# Designing a minibinder for Peptidase M15A C-terminal domain-containing protein

The target is Peptidase M15A C-terminal domain-containing protein.

Target sequence: MTSIKHIQTQIGATADGIWGDKSKQALKSAINGGKIITITKNISLNELLASNTAKKHNIDNMPSQQVLQNLIDSAVNLWQPVREILGVPIIITSGYRSPALNKAVGGSATSAHMSGYAIDFRSPRFGAPKLIVPHIVRKLKEKGIGFDQAIIEYPKSPRSWVHLGYKHPSGKQRGSSFVIA

Starting binder sequence: MKYFIFYISDDELEYLREFMEIYKREILGDDSPLTNPSDLFDDPLMDQEEFFRLFREYLKENR

The predicted pose of the binder on its target:
């Protein structure tokens, strides 16, 4: 089971489960050095933190201890299961957003991305989000896997994506989805 | 686990976008522009059952 200690080991930090400034710096250095920090079989911390906007504007996007725990929980309990349900790669275009990054991209002040509970993704090998959402919602329900949101954003756009939230920032799992039929 | 799955037809999508903007402004009291639908549902004052009930009423009055 992936833990903060397991992340610390991968990045060369003291694996004491205490995620402070030394751990954040070790994570930043490991990512800049090209190290892949795994959370699950198919989900890396790298892709959850990646942001071209953060790079362009030199915005710090290293998570707090609570956000890191939320990212681990979300990946283990929802995003990896969804990856397995789809059977093909997912492309995460947005994961964790620090408050500064969230502001820079015009995100809501209450965005679940700031809590480490949401990803935006596409899966071109599976199909468009219009096909993805009903499939994953049916399978998640069959497996009894909890989630907060599984929704299509901009469904008529070729740049459409799936927003997949493990928990609302309040901690609720509403199991909410709208499916285009 | 409780699931709330709401089925929307293609012709209802434009009305959904319109109603999200109305709900944000009139019910949540937030005049800022709606960028992403997920941002609306992340608002702590958002009530998804209320939202979809009122959306169905909006459809009846505006289709």
């Amino acid at each position: 089971m992936t833990s903060i200690k397991h992340i610390q080991t991968q990045i060369g930090a003291t694996a004491d489960g205490i995620w402070g400034d030394k751990s954040k710096q070790a994570l930043k250095s490991a990512i800049n050095g090209g190290k892949i920090i795994t959370i699950t079989k198919n989900i890396s911390l790298n892709e959850l933190l990646a942001s071209n906007t953060a790079k362009k504007h030199n915005i710090d996007n290293m998570p707090s201890q609570q956000v890191l725990q939320n990212l681990i929980d979300s990946a283990v309990n929802l995003w990896q299961p969804v990856r397995e349900i789809l059977g093909v790669p997912i492309i995460i275009t947005s994961g964790y957003r620090s408050p500064a990054l969230n502001k820079a991209v015009g995100g809501s002040a209450t965005s679940a991305h700031m809590s480490g509970y949401a990803i935006d993704f596409r899966s071109p090998r599976f199909g468009a989000p219009k096909l993805i959402v009903p499939h994953i919602v049916r399978k998640l329900k069959e497996k009894g896997i909890g989630f907060d949101q599984a929704i299509i954003e901009y469904p008529k756009s070729p740049r459409s994506w799936v927003h997949l939230g493990y928990k609302h920032p309040s901690g609720k799992q509403r199991g909410s989805s709208f499916v285009i039929a | 686990m409780k699931y709330f799955i709401f089925y929307i037809s293609d012709d209802e999508l434009e009305y959904l976008r319109e109603f999200m903007e109305i709900y944000k402004r009139e019910i949540l009291g937030d005049d800022s522009p709606l960028t992403n639908p997920s941002d609306l549902f992340d608002d702590p004052l958002m009530d998804q059952e209320e939202f979809f009930r009122l959306f169905r009423e909006y459809l009846k009055e505006n289709r």

All structures and binding outcomes here are computed predictions, not laboratory measurements.

## The second helix and its surroundings

Is the N36Y variant a poorer binder than the template, meaning the best design so far? Binder Asn36, in the loop before the second helix, has no lasting contact with the target.

No, it is predicted to bind better, and it becomes the template. Tyr36 hydrogen-bonds to the backbone of target Val105 and lies against Val105, Gly106, Gly107 and Trp161. Its large ring probably covers a surface that asparagine cannot reach.

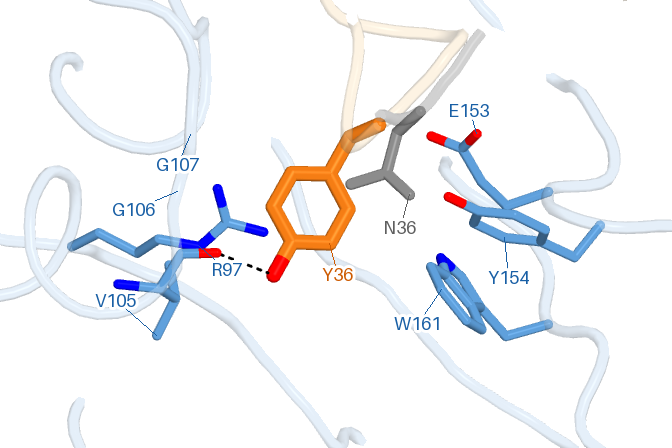
N36Y is shown near target Val105, Gly106 and Trp161, with the old side chain gray, the new one orange and target residues blue. Dashes in these pictures mark polar contacts in a single prediction; the text follows the consensus of the predictions, so the two can differ.

Would M1V, S9I and L13R together strengthen the binder's grip? Binder Met1 rests on target Gly146 and Gln173, and loop residue Ser9 grazes target Ala181. Leu13, in the binder's first helix, meets target Pro155, Lys156 and Ile180.

No, the predicted grip is far weaker, and the template stays. Val1 and Ile9 only skim the target, while Arg13 keeps target Pro155 and Ile180 but loses Lys156. Repulsion from that lysine may contribute, though no substitution is isolated.

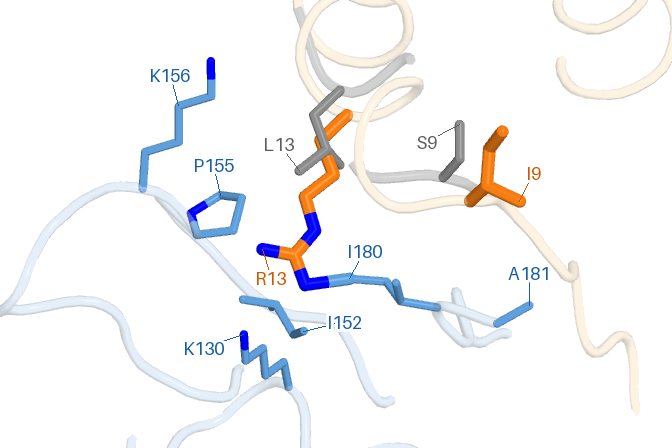
L13R and S9I are shown with target Pro155, Lys156, Ile180 and Ala181.

Assuming the D39E variant were built, would it beat the template? Asp39, in the binder's second helix, touches and hydrogen-bonds to target Ser108 and Ser111.

Most likely, yes; it is predicted to do so, and D39E is carried forward. Glu39 keeps those contacts and adds a salt bridge to target Arg97. The extra methylene group probably brings the negative charge within reach of the arginine.

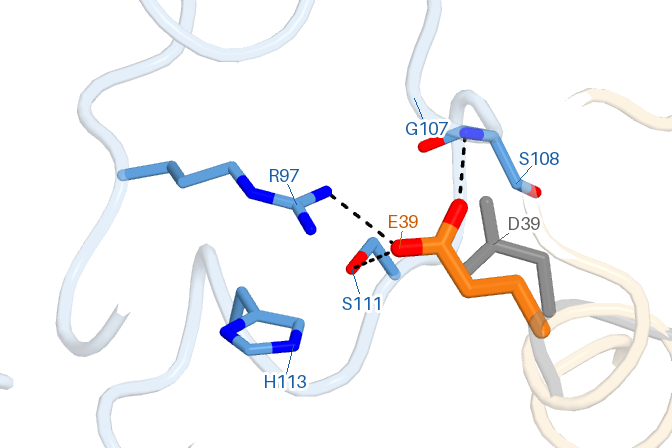
D39E is shown with target Arg97, Ser108 and Ser111.

Is the F41S variant a poorer binder than the template? In the same helix, binder Phe41 leans on target Phe178, and its backbone hydrogen-bonds to target Arg174.

Yes, it is predicted to be poorer and is set aside. Ser41 keeps the backbone bond and adds hydrogen bonds to target Gln149 and Arg174, but loses Phe178. The polar bonds apparently do not repay the loss of a large nonpolar side chain.

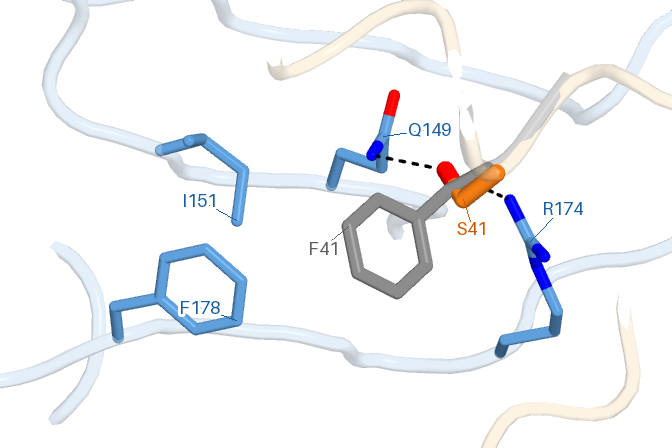
F41S is shown with target Gln149, Arg174 and Phe178.

Would L13V tighten the binder's hold? Binder Leu13 sits against target Pro155, Lys156 and Ile180.

No, predicted binding stays roughly where it was, so leucine remains. Val13 reaches the same residues, although binder Glu14 loses its salt bridge to target Lys156. This patch seems to accept a smaller hydrophobic side chain.

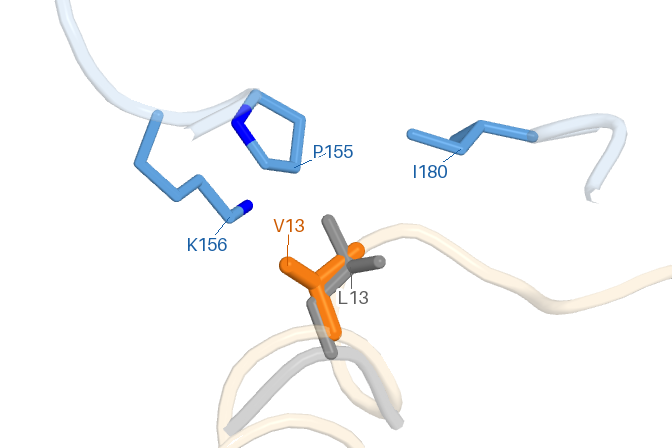
L13V is shown with target Pro155, Lys156 and Ile180.

If the D42L variant were made, would it outdo the template? Asp42, in the binder's second helix, contacts target Thr110, Ser111, Ala112 and Pro169. It hydrogen-bonds to the backbone of target Ala112 and, through its own backbone, to target His168, but lies near the target's like-charged Asp148.

Probably not; it is expected to fall far short, and aspartate stays. Leu42 still fits against the target and keeps the His168 bond, but loses the bond to Ala112. That polar interaction may be worth more than relief from charge repulsion.

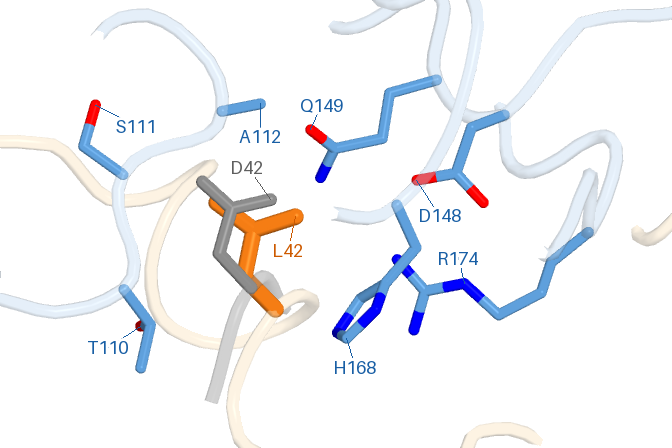
D42L is shown with target Ala112, Asp148 and His168.

## The paired strand and the loops

Is a variant with Y7E, I8V and D43N a poorer binder than the template? In the binder's strand, Tyr7 rests on target Val179, while Ile8 touches target Ile180 and pairs backbone to backbone with Val179 and Ala181. Binder loop residue Asp43 only brushes target Thr110 and His168.

Yes, it is modelled as poorer and is dropped. Glu7 shifts to target Ala181, Val8 keeps only the pairing with target Val179, and Asn43 remains peripheral. Looser strand pairing could be responsible, but the substitutions cannot be judged separately.

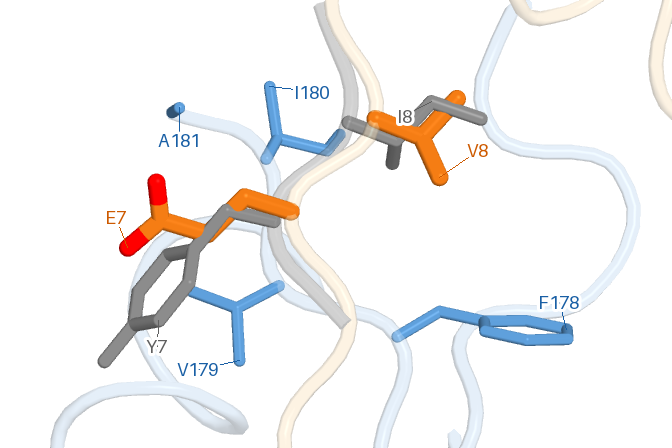
I8V and Y7E are shown with target Val179, Ile180 and Ala181.

Would Y7E and I8V strengthen the grip if combined with M46F? Binder Tyr7 and Ile8 again start beside target Val179 to Ala181, while Met46, in the loop after the second helix, has no steady partner.

Yes, predicted binding strengthens, and all three substitutions enter the template. Glu7 touches target Ala181, and Val8 meets target Phe178 while pairing with Val179 and Ala181. Phe46 only grazes target Arg174, but binder Phe41 moves from target Phe178 to Gln149, Ile151 and Ser176. The contrast with the previous variant could reflect gaining Phe46, keeping Asp43, or both.

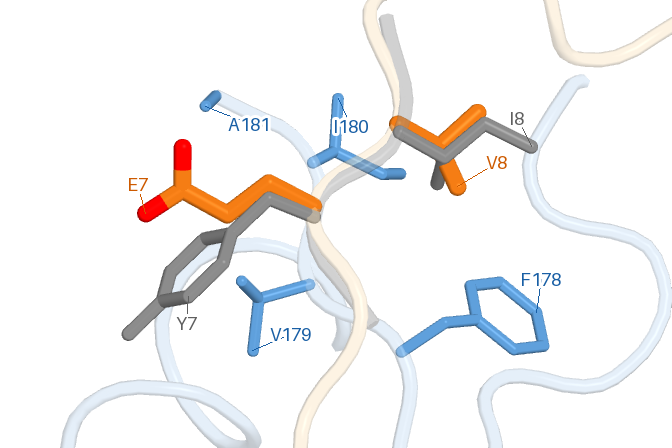
I8V and Y7E are shown with target Phe178, Val179 and Ala181.

Assuming the Y36S variant were built, would it be expected to bind better than the template? Binder Tyr36 covers target Val105 to Gly107 and Trp161, and hydrogen-bonds to the Val105 backbone.

Probably not; its computed binding is far weaker, so tyrosine stays. Ser36 trades those contacts for a hydrogen bond to target Glu153. Like the original asparagine, it seems too small to cover this surface.

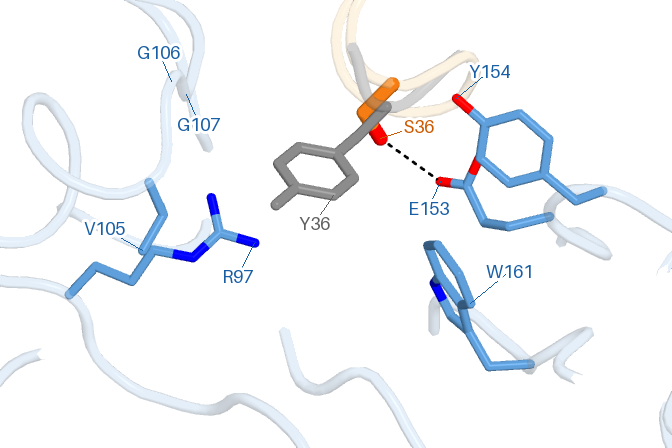
Y36S is shown with target Val105, Glu153 and Trp161.

## Across the helices and the strand

Is a variant with L13G, E39K and D42L a poorer binder than the template? Binder Leu13 lies against target Pro155, Lys156 and Ile180, binder Glu39 pairs with target Arg97, and binder Asp42 hydrogen-bonds to target Ala112, Gln149 and His168.

Yes, it is predicted to be far poorer and is discarded. The binder cannot be placed reliably, so its new contacts are unknown. D42L is already harmful alone, and a lysine facing target Arg97 and a glycine within a helix plausibly add to the cost.

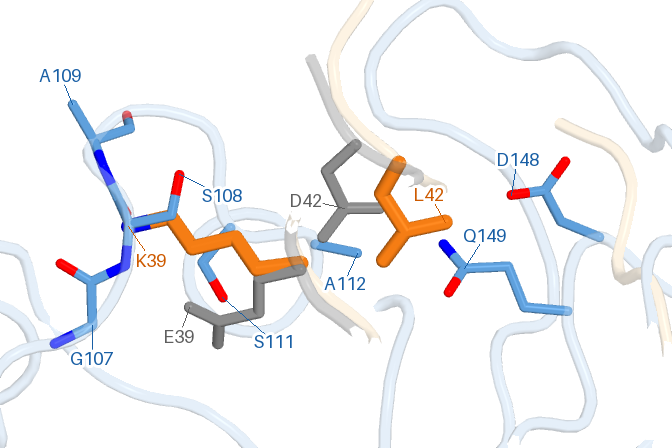
D42L and E39K are shown with the variant laid onto the template's pose, near target Ser108, Ser111, Ala112 and Asp148.

Would E7N, E14M and M20A give a firmer grip? Binder Glu7 touches target Ala181. In the first helix, Glu14 lightly meets target Lys156, and Met20 just reaches target Phe178.

No, the modelled grip weakens greatly, and none is kept. Asn7 skims target Val179, Met14 still grazes target Lys156, and Ala20 has no stable contact. These small contact changes do not explain so large a loss.

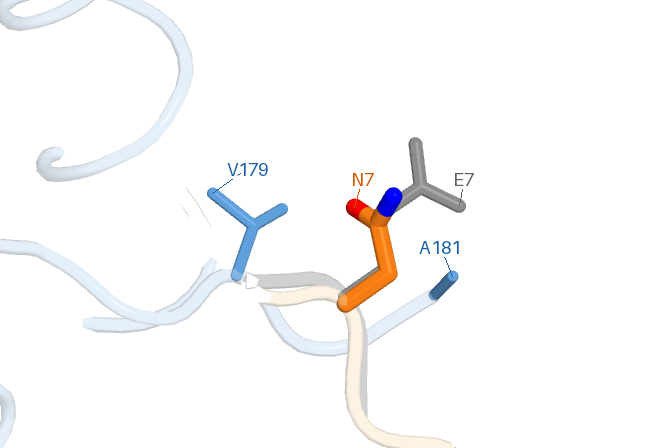
E7N is shown with target Val179 and Ala181.

If built, would the D42S variant surpass the template? Binder Asp42 nestles against target Thr110 to Ala112 and hydrogen-bonds to Ala112, Gln149 and His168.

Probably not; it is predicted to fall far behind, and Asp42 remains. Ser42 retains only the contact with target Thr110 and the backbone bond to target His168. Since leucine also fares badly, the site probably needs aspartate's combination of reach and hydrogen-bond acceptors.

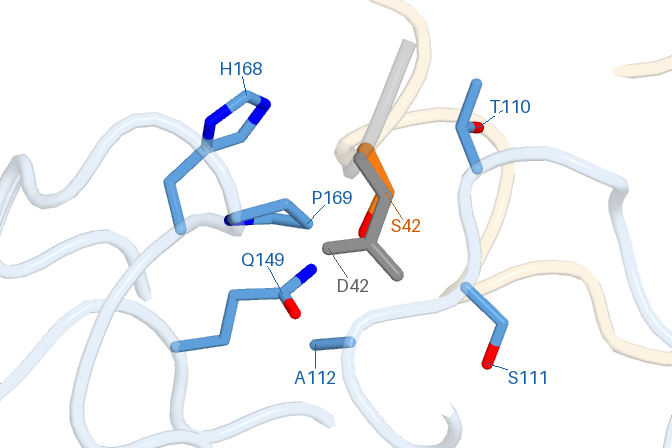
D42S is shown with target Thr110, Ala112, Gln149 and His168.

Is a variant with M1Q, I5E and Y36S predicted to be a poorer binder than the template? Binder Met1 touches target Gly146, strand residue Ile5 sits on target Val137 and Val179, and binder Tyr36 covers target Val105 to Gly107 and Trp161.

Yes, predicted binding is far poorer, and the template is unchanged. Gln1 adds a hydrogen bond to the backbone of target Gln173, and Glu5 swaps the valines for a salt bridge to target Lys141. Ser36 hardly reaches target Glu153 and Tyr154. Y36S alone causes a large loss, so the effects of the other two remain unclear.

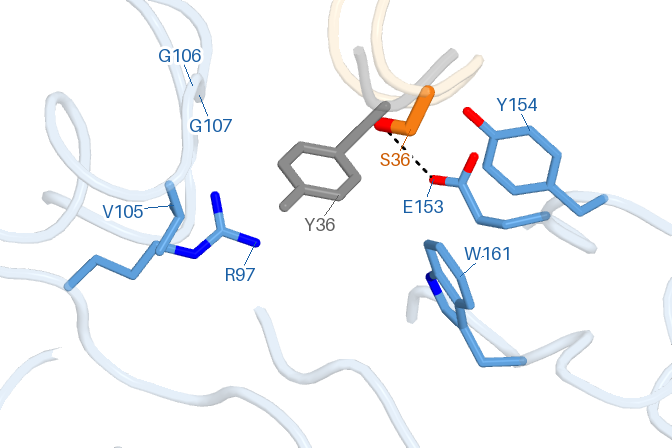
Y36S is shown with target Val105, Glu153, Tyr154 and Trp161.

Would L13E, T35I and Q48I strengthen predicted binding? Binder Leu13 meets target Pro155, Lys156 and Ile180. Binder loop residue Thr35 hydrogen-bonds to target Gly106 and Tyr154, and Gln48, in the third helix, to target Ser176.

No, the computed grip is much weaker, and the variant is dropped. Glu13 leaves its patch, touching target Val179 and forming a salt bridge with target Lys130. Ile35 keeps its backbone bond to target Tyr154, but neither isoleucine can replace the side-chain hydrogen bonds. Lost packing and lost polar bonds may both contribute.

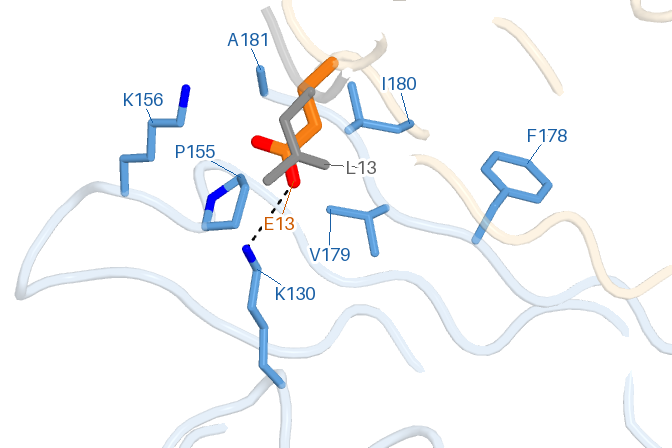
L13E is shown with target Lys130, Pro155, Lys156 and Val179.

## The second helix and the loop that follows

Assuming the E39D variant were built, would it beat the template? Binder Glu39 hydrogen-bonds to target Ser108 and Ser111 and forms a salt bridge with target Arg97.

Probably not; it is expected to fall far short, so glutamate stays. Asp39 keeps the serine bonds but loses the salt bridge. This reversal supports the inference that side-chain length matters here, since the charge is unchanged.

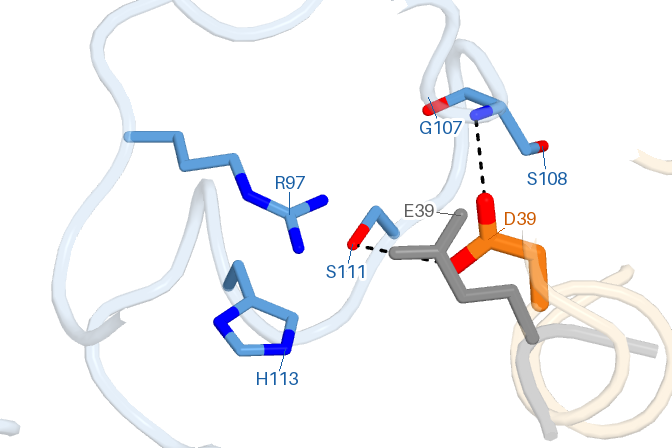
E39D is shown with target Arg97, Ser108 and Ser111.

Is the S38R variant a poorer binder than the template? Ser38, in the binder's second helix, tucks against target Ile151 and His163 and hydrogen-bonds to Glu153 and His163.

Yes, it is predicted to be far poorer, and serine remains. Arg38 forms a salt bridge with target Glu153, but loses serine's hydrogen bonds and approaches the target's positive Arg97. Bulk and repulsion probably outweigh the new charge pair.

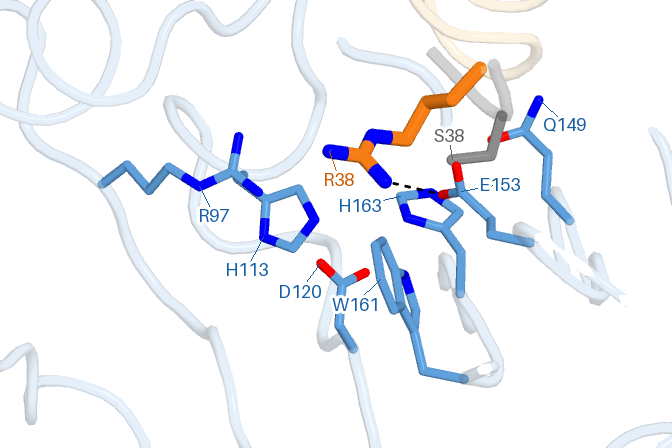
S38R is shown with target Arg97, Glu153 and His163.

Would F46I improve the binder's grip? Binder loop residue Phe46 makes only glancing contact with target Arg174.

No, the predicted grip weakens, and phenylalanine stays. Ile46 has no steady target contact, binder Phe41 shifts from target Gln149 to Phe178, and binder Val8 loses its backbone bond to target Ala181. The ring may act indirectly by positioning other binder residues.

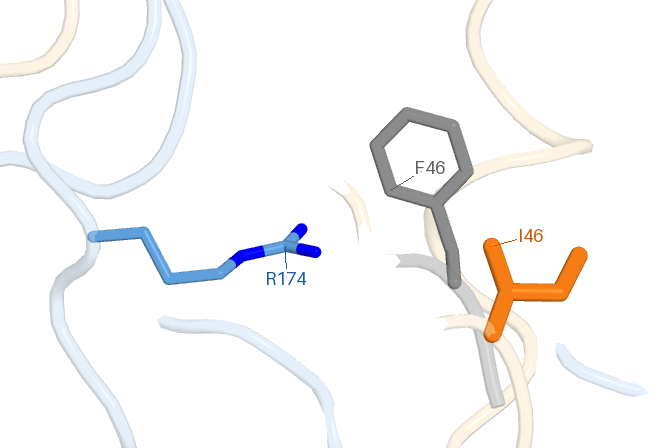
F46I is shown with target Arg174.

If the F46L variant were made, would it outperform the template? It replaces the same binder ring that brushes target Arg174.

Probably not; it is modelled to fall short and is not kept. Leu46 makes no lasting contact, binder Phe41 again meets target Phe178, and binder Val8 again loses its bond to target Ala181. Hydrophobicity alone seems insufficient, though the direct contacts do not explain the preference for phenylalanine.

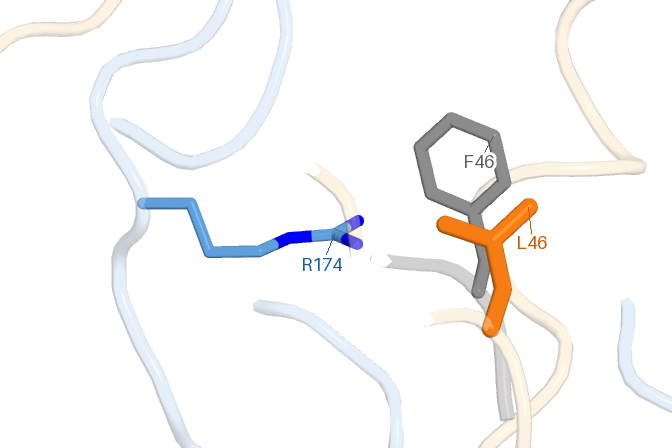
F46L is shown with target Arg174.

## The whole interface

The best design carries Y7E, I8V, N36Y, D39E and M46F. It is predicted to bind far better than the starting design, with a confidently modelled interface.

Final binder sequence: MKYFIFEVSDDELEYLREFMEIYKREILGDDSPLTYPSELFDDPLFDQEEFFRLFREYLKENR

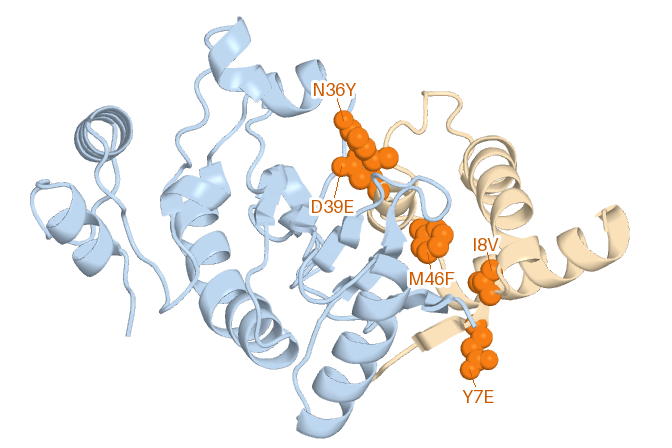
The final complex is shown with the target pale blue, the binder pale orange and the side chains that differ from the start as orange spheres.

The predictions favor a binder anchored by its second helix and the preceding loop. Position 36 suits a tyrosine that covers target Val105 to Gly107 and Trp161, and position 38 a small hydrogen-bonding serine beside target Glu153 and His163. Position 39 favors glutamate, long enough to reach target Arg97. Position 41 prefers phenylalanine to serine, and position 42 an aspartate that bonds to the backbone of target Ala112.

Elsewhere, the favored design pairs its strand with the target backbone from Gly175 to Ala181. Leucine or valine serves at binder position 13, and phenylalanine is preferred to either leucine or isoleucine at 46. Binder Glu7 and Val8 are compatible with this arrangement, but neither is shown to help alone.

The predictions argue against shrinking binder residues 36, 39 or 41, placing a bulky positive residue at 38, or replacing Asp42 merely because a like charge is nearby. In these models, a new hydrogen bond or salt bridge tends to help when it adds to existing contacts, and seldom when it displaces them.